The target is a HicB family protein from Flavobacteriaceae.

Target sequence: MKNITIIIERSNDFYWAYAENIEGLSAGGETVQEVKEGVLEAIALQKELGNFPYTDYQLTYKYDTESLLQYFKGVISNPAFERITGINQKLIHQYAVGLKKPRSAQRQKIQEGLHKLGEELLSVQL

Starting binder sequence: DSREMIEELKREIAEYRADFKRKAEEVAGEPDAEEKEEEIKEKFGKMYEDIQAAMTATMKAMKAEERRQ

Every structure and outcome described here is a computed prediction, and none has been tested by experiment.

## Positions 21 and 49

The first variant changes the binder's lysine 21 to isoleucine and glutamate 49 to aspartate, and predicted binding is essentially unchanged. Lys21 forms a salt bridge with the target's Glu48 that isoleucine cannot make, while neither acid at position 49 holds a steady contact. The bridge therefore seems dispensable. The starting design remains the reference, the best design so far and the basis for the next variant.

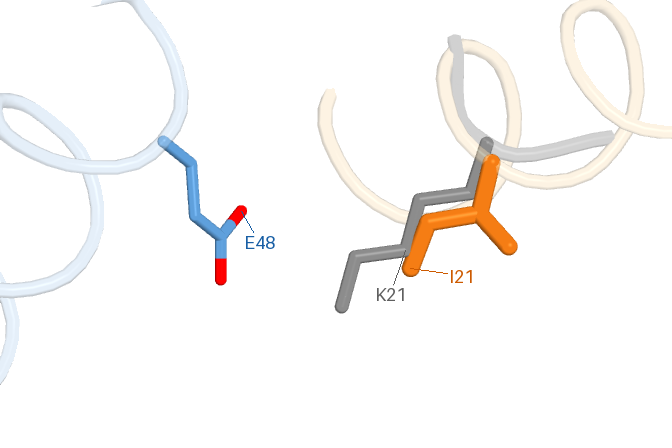
Lysine 21 to isoleucine near the target's Glu48, with the old side chain in gray, the new one in orange and the target in blue. Here and below, any dashes link polar atoms that lie close in one sampled model; only those that persist from model to model count as bonds in the text.

## Positions 41 and 62

With lysine 41 to threonine and methionine 62 to leucine, the variant scores below the reference. In the reference, Lys41 hydrogen-bonds to the backbone of the target's Glu48 and rests against its Leu49, while Met62 only grazes the target's Phe14. Threonine may be too short to stand in for lysine, but the variant cannot be placed reliably on the target, so the cause is uncertain. Both substitutions are dropped.

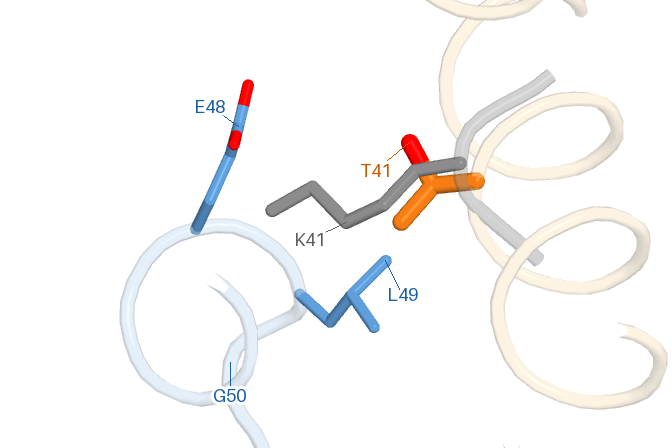
Lysine 41 to threonine, with the target's Glu48, Leu49 and Gly50.

## Position 59

Changing methionine 59 to arginine makes the modelled interaction much stronger. Methionine touches only the target's Trp16. Arginine keeps that contact, extends to Tyr18 and forms a salt bridge with Glu9, all on the target's strands. Its long chain and flat, positively charged tip appear well suited to aromatic rings beside an acid. Although the binder's Lys41 and Phe44 lose nonpolar contacts with the target, this variant becomes the reference.

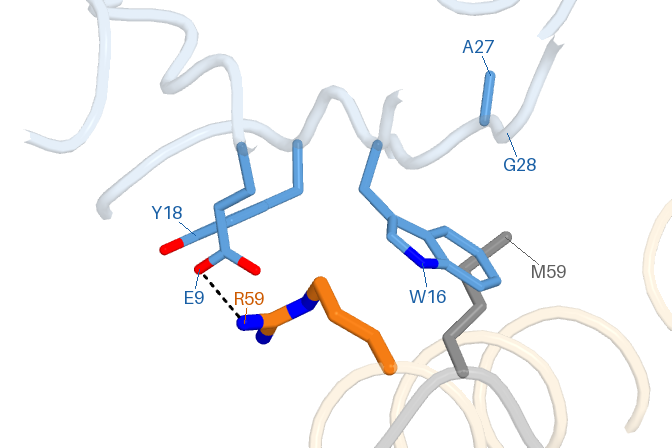
Methionine 59 to arginine, with the target's Glu9, Trp16 and Tyr18.

## Position 55

Methionine 55 to alanine reduces predicted binding. Methionine spans the target's Trp16 and Ala27, whereas alanine reaches only Trp16. The binder's Tyr48 and Gln52 also lose contacts, suggesting that the longer side chain helps seat this part of the second helix. Met55 stays.

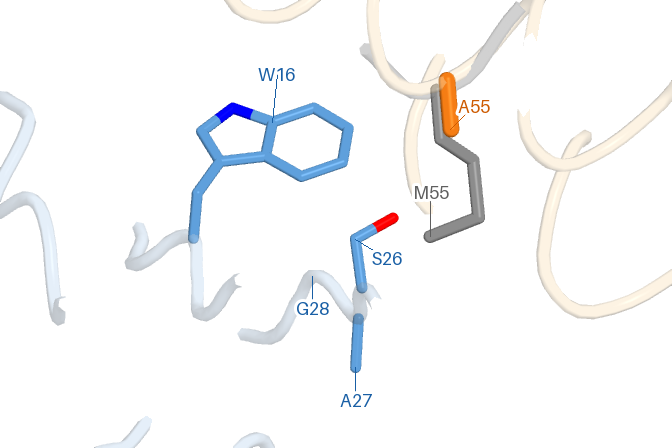
Methionine 55 to alanine, with the target's Trp16, Ser26, Ala27 and Gly28.

## Position 67

The calculation disfavors arginine 67 to phenylalanine. Arg67 pairs with the target's Glu66, and the uncharged ring finds no lasting partner in its place. The binder's Lys63 also loses its salt bridges to the target's Glu9 and Asp64. This acidic patch seems to call for positive charge, and Arg67 is retained.

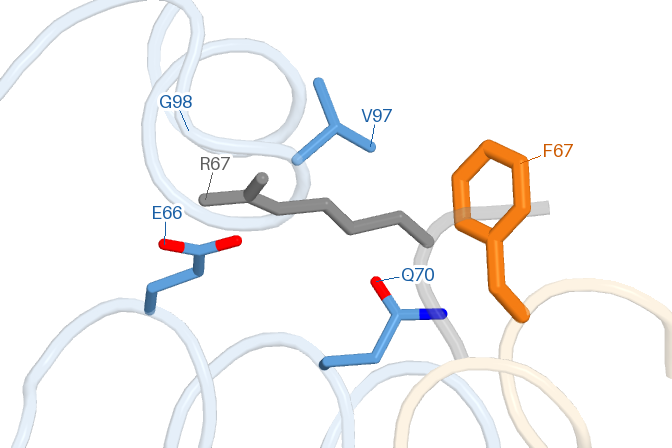
Arginine 67 to phenylalanine, with the target's Glu66, Gln70 and Val97.

## Position 59 again

Arginine 59 to valine is predicted to diminish binding sharply. Valine still touches the target's Trp16 but gives up Tyr18 and the salt bridge to Glu9. The binder's Lys41 and Phe44 regain their earlier contacts, evidently without making up for the lost reach and charge. The reference keeps Arg59.

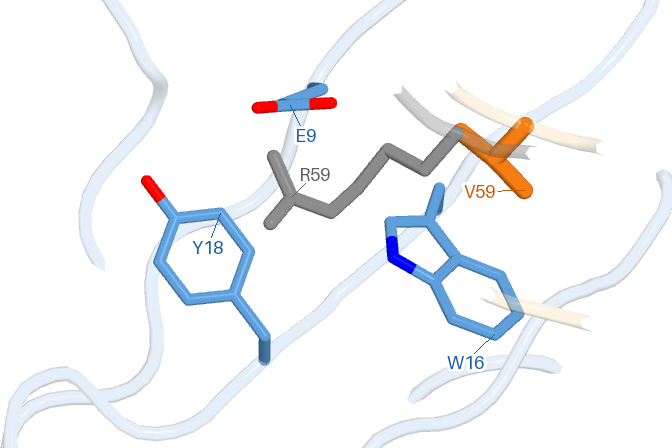
Arginine 59 to valine, with the target's Glu9, Trp16 and Tyr18.

## Positions 52 and 66

Glutamine 52 to aspartate, together with glutamate 66 to alanine, improves predicted binding. Like glutamine, Asp52 lies against the target's Gly24 and hydrogen-bonds to Ser26, though it lacks glutamine's bonds to the backbone of Leu25 and Ser26. The binder's Tyr48 gains a hydrogen bond to the Gly24 backbone, and its Phe44 returns to the target's Leu45 and Leu49.

Ala66 gives up hydrogen bonds to the target's Ser11 and Asn12, but removing a negative charge near an acidic surface may compensate. Neither substitution can be credited alone, and both enter the new reference.

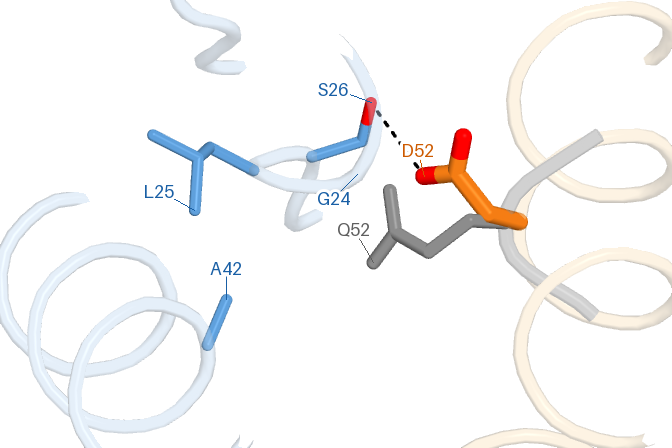
Glutamine 52 to aspartate, with the target's Gly24, Leu25 and Ser26.

## Positions 48 and 63

A variant combining tyrosine 48 to phenylalanine with lysine 63 to arginine scores about level with the reference. Lacking a hydroxyl, Phe48 loses the hydrogen bond to the target's Gly24, and it sits against the target's Leu45 and Leu49. Arg63 reproduces lysine's salt bridges to the target's Glu9, Asp64 and Glu66. Preserving the ring and the charge may be enough here, although opposing effects could also cancel. Neither substitution is adopted.

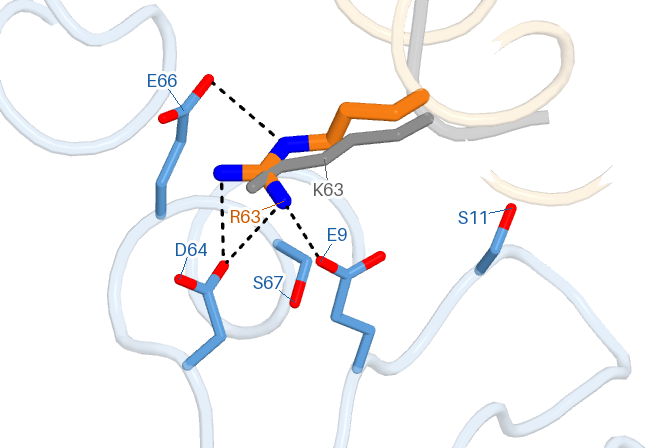
Lysine 63 to arginine, with the target's Glu9, Asp64 and Glu66.

## Positions 17 and 52

The modelled interaction gets far weaker with arginine 17 to tryptophan and aspartate 52 to asparagine. In the reference, Arg17 lies along the target's Leu45 and pairs with its Glu48, while Asp52 bonds to its Ser26. Both charges disappear, and the variant has no dependable binding position from which to read new contacts. Either change could be responsible, and both are discarded.

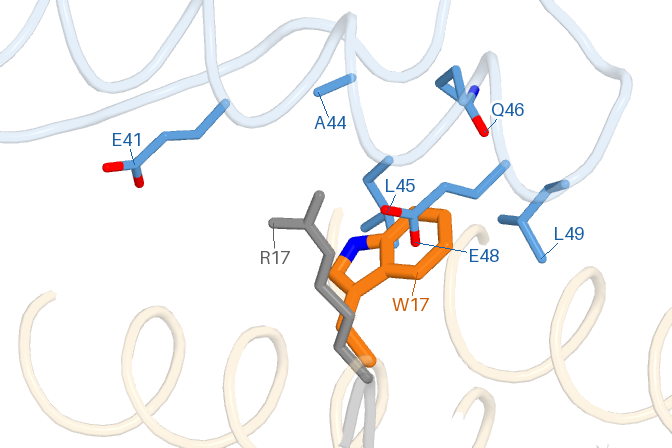
Arginine 17 to tryptophan, laid onto the reference's pose, with the target's Glu41, Leu45 and Glu48.

## Position 19

Aspartate 19 to glutamate makes no appreciable difference to predicted binding. Neither side chain at this first-helix position engages the target steadily, and the charge is the same. The reference keeps Asp19.

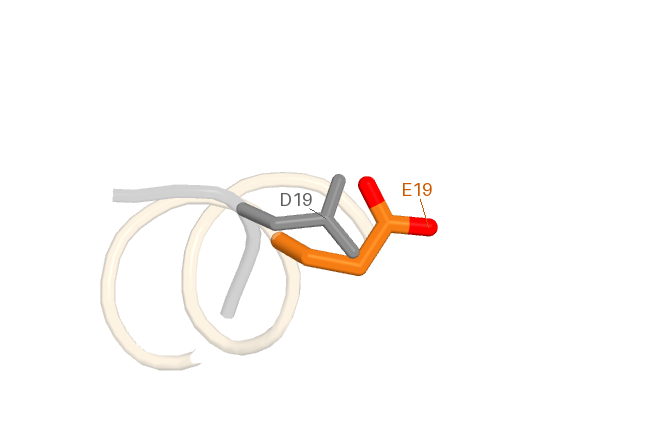
Aspartate 19 to glutamate, with no target residue close enough to be drawn.

## Positions 52 and 62

Pairing aspartate 52 to asparagine with methionine 62 to tryptophan puts the variant far below the reference. Asn52 hydrogen-bonds to the backbone of the target's Gly24 but loses the bond to Ser26. Met62 nestles against the target's Ser11, Phe14 and Trp16, whereas the bulkier tryptophan leaves both rings and lies against Glu9, Arg10, Ser11 and Ser67. Either loss could matter, and neither substitution is kept.

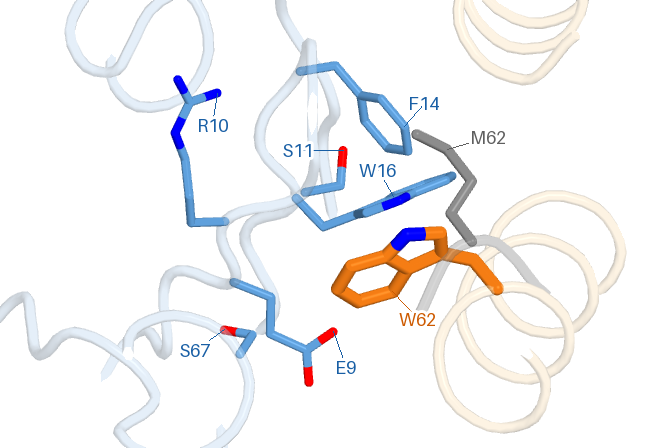
Methionine 62 to tryptophan, with the target's Glu9, Arg10, Ser11, Phe14, Trp16 and Ser67.

## Position 52

On its own, aspartate 52 to asparagine greatly reduces predicted binding. Asparagine again bonds to the backbone of the target's Gly24 instead of to Ser26, and the binder's Tyr48 loses its hold on the target's Gly24 and Gln46. The two side chains are nearly the same size, so the likely difference is that a carboxylate accepts the serine's hydrogen bond more readily.

This substitution could account for both paired variants that contain it, leaving the effects of the two tryptophans unresolved. Asp52 stays.

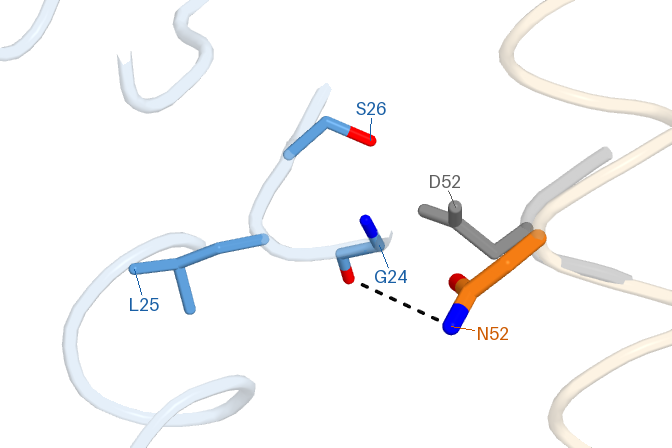
Aspartate 52 to asparagine, with the target's Gly24, Leu25 and Ser26.

## Position 6

Isoleucine 6 to alanine is predicted to boost binding. Alanine still touches the target's Phe14 and Trp16, giving up only Gly28. Further along the first helix, the binder's Tyr16 meets the target's Leu45, and its Arg17 moves from Leu45 to the target's Glu41.

A smaller side chain may let the helix settle more comfortably. The contacts do not fully explain the gain, however, since the binder's Glu7 merely trades one repulsive neighbor on the target, Glu34, for another, Glu30. This variant becomes the reference.

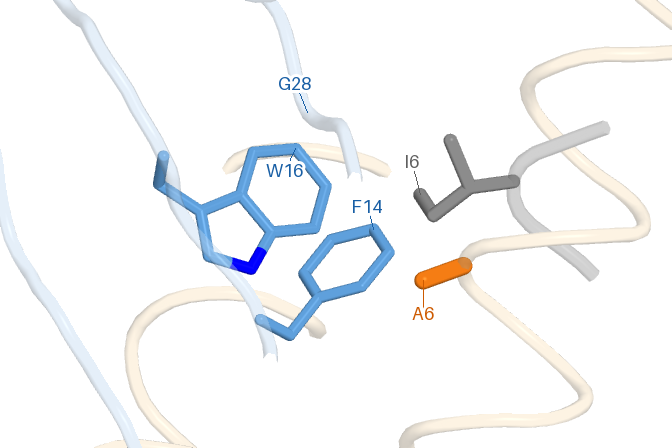
Isoleucine 6 to alanine, with the target's Phe14, Trp16 and Gly28.

## Positions 3 and 59

The calculation strongly disfavors arginine 3 to asparagine combined with arginine 59 to serine. In the reference, Arg3 leans on the target's Phe14 and pairs with its Glu30, while Arg59 covers its Glu9, Trp16 and Tyr18. Short, neutral side chains can form neither salt bridge, and no trustworthy arrangement of the complex emerges. The cost cannot be divided between the substitutions, and both arginines remain.

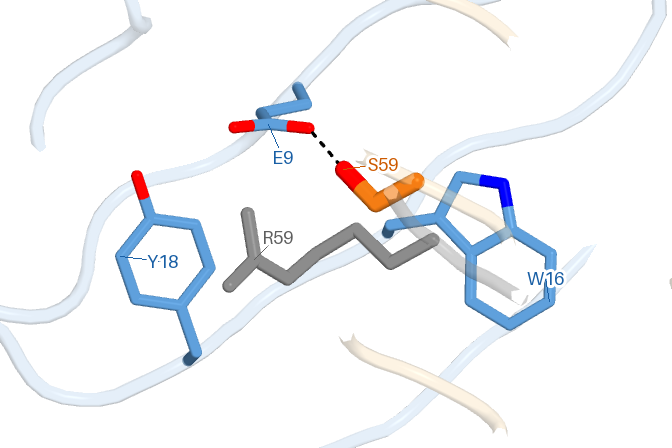
Arginine 59 to serine, with the target's Glu9, Trp16 and Tyr18.

## Position 62

With methionine 62 to asparagine, the modelled interaction gets weaker. Methionine lies against the target's Phe14 and Trp16, while asparagine only brushes Trp16. The binder's Arg17 also loses its salt bridge to the target's Glu41. A short polar amide probably covers the aromatic surface less well than a flexible nonpolar chain, and Met62 is kept.

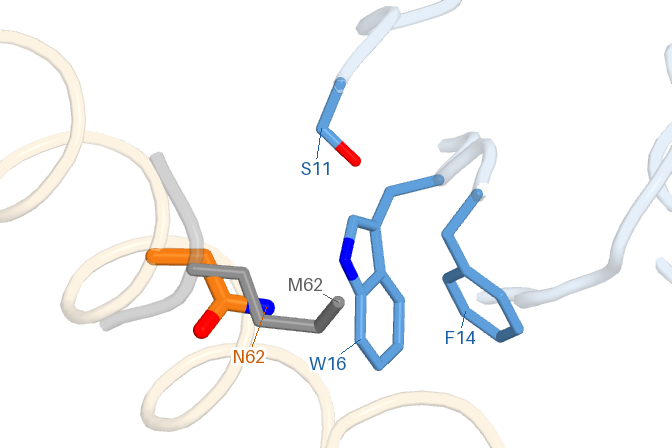
Methionine 62 to asparagine, with the target's Ser11, Phe14 and Trp16.

## Another substitution at position 59

Arginine 59 to isoleucine scores far below the reference. Isoleucine touches the same target residues, Glu9, Trp16 and Tyr18, but cannot form the salt bridge. Some contacts of the first helix shift as well. Taken with methionine and valine, this suggests that nonpolar contact is not enough here and that the positive charge matters. Arg59 stays.

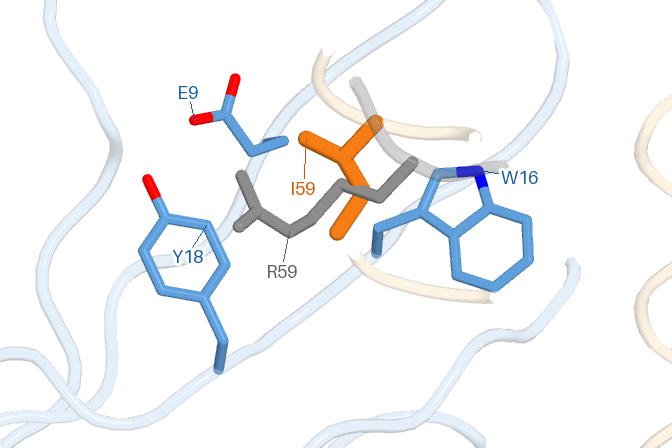
Arginine 59 to isoleucine, with the target's Glu9, Trp16 and Tyr18.

## Positions 17 and 59

Predicted binding falls steeply with arginine 17 to glutamate and arginine 59 to glutamate. In the reference, these arginines pair with the target's Glu41 and Glu9, respectively. Reversing both charges would be expected to turn attraction into repulsion, although the variant's placement is too uncertain to confirm this or separate the two effects. Neither substitution is carried forward.

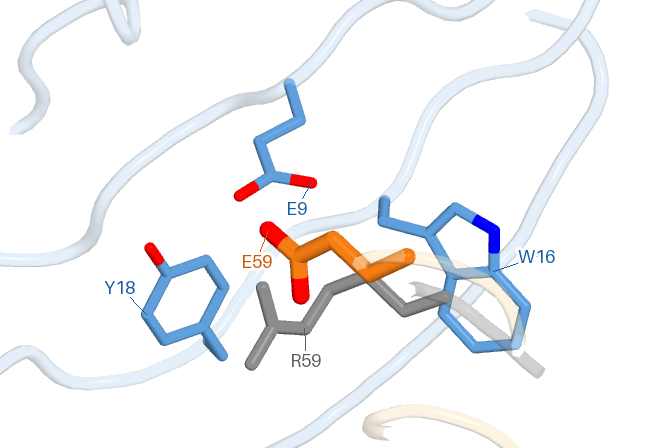
Arginine 59 to glutamate, laid onto the reference's pose, with the target's Glu9, Trp16 and Tyr18.

## Position 44

Phenylalanine 44 to methionine makes the modelled interaction much weaker. Both side chains only skim the target's Leu49, so direct contacts do not explain the size of the drop. The binder's Phe20 loses contact with the target's Leu45, and other contacts shift, hinting that the ring may help hold the binder's helices in position. Phe44 is retained.

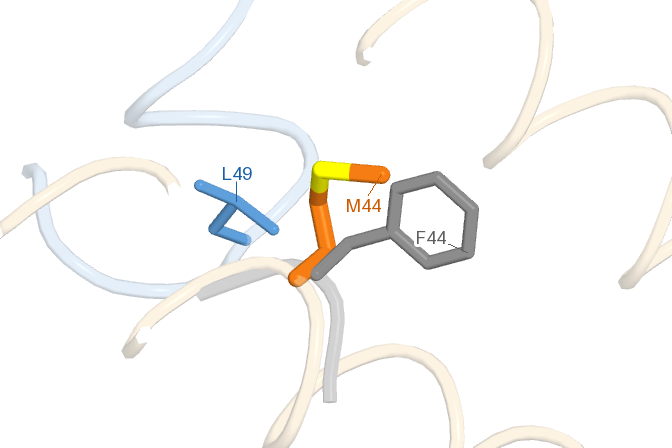
Phenylalanine 44 to methionine, with the target's Leu49.

## What the predictions favor

The best design carries isoleucine 6 to alanine, glutamine 52 to aspartate, methionine 59 to arginine and glutamate 66 to alanine. It scores far above the starting design, and its interface is predicted with confidence.

Final binder sequence: DSREMAEELKREIAEYRADFKRKAEEVAGEPDAEEKEEEIKEKFGKMYEDIDAAMTATRKAMKAEARRQ

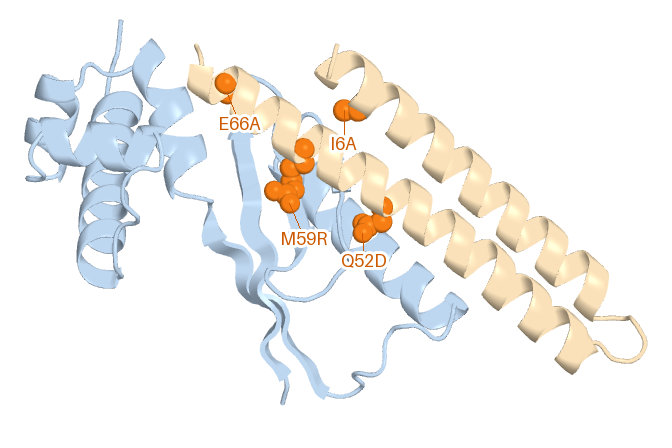
The final complex, with the target in pale blue, the binder in pale orange and the side chains that differ from the start as orange spheres.

On the target's strands, the predictions favor arginine at binder position 59, covering Trp16 and Tyr18 while pairing with Glu9. Around it they favor long nonpolar side chains at 55 and 62, and a small one at 6. At the target's Gly24 to Ser26 loop, they favor aspartate at 52.

The binder's Tyr16, Phe20 and Tyr48 cover the target's helix around Leu45, and phenylalanine is preferred to methionine at 44 despite little direct contact. Positive side chains at 3, 10, 17, 63 and 67 meet the target's acids, though only Arg67 among these is varied alone.

The changes the predictions advise against are removing the positive charge at 59 or 67, placing asparagine at 52, shortening the methionines at 55 and 62, and losing the ring at 44.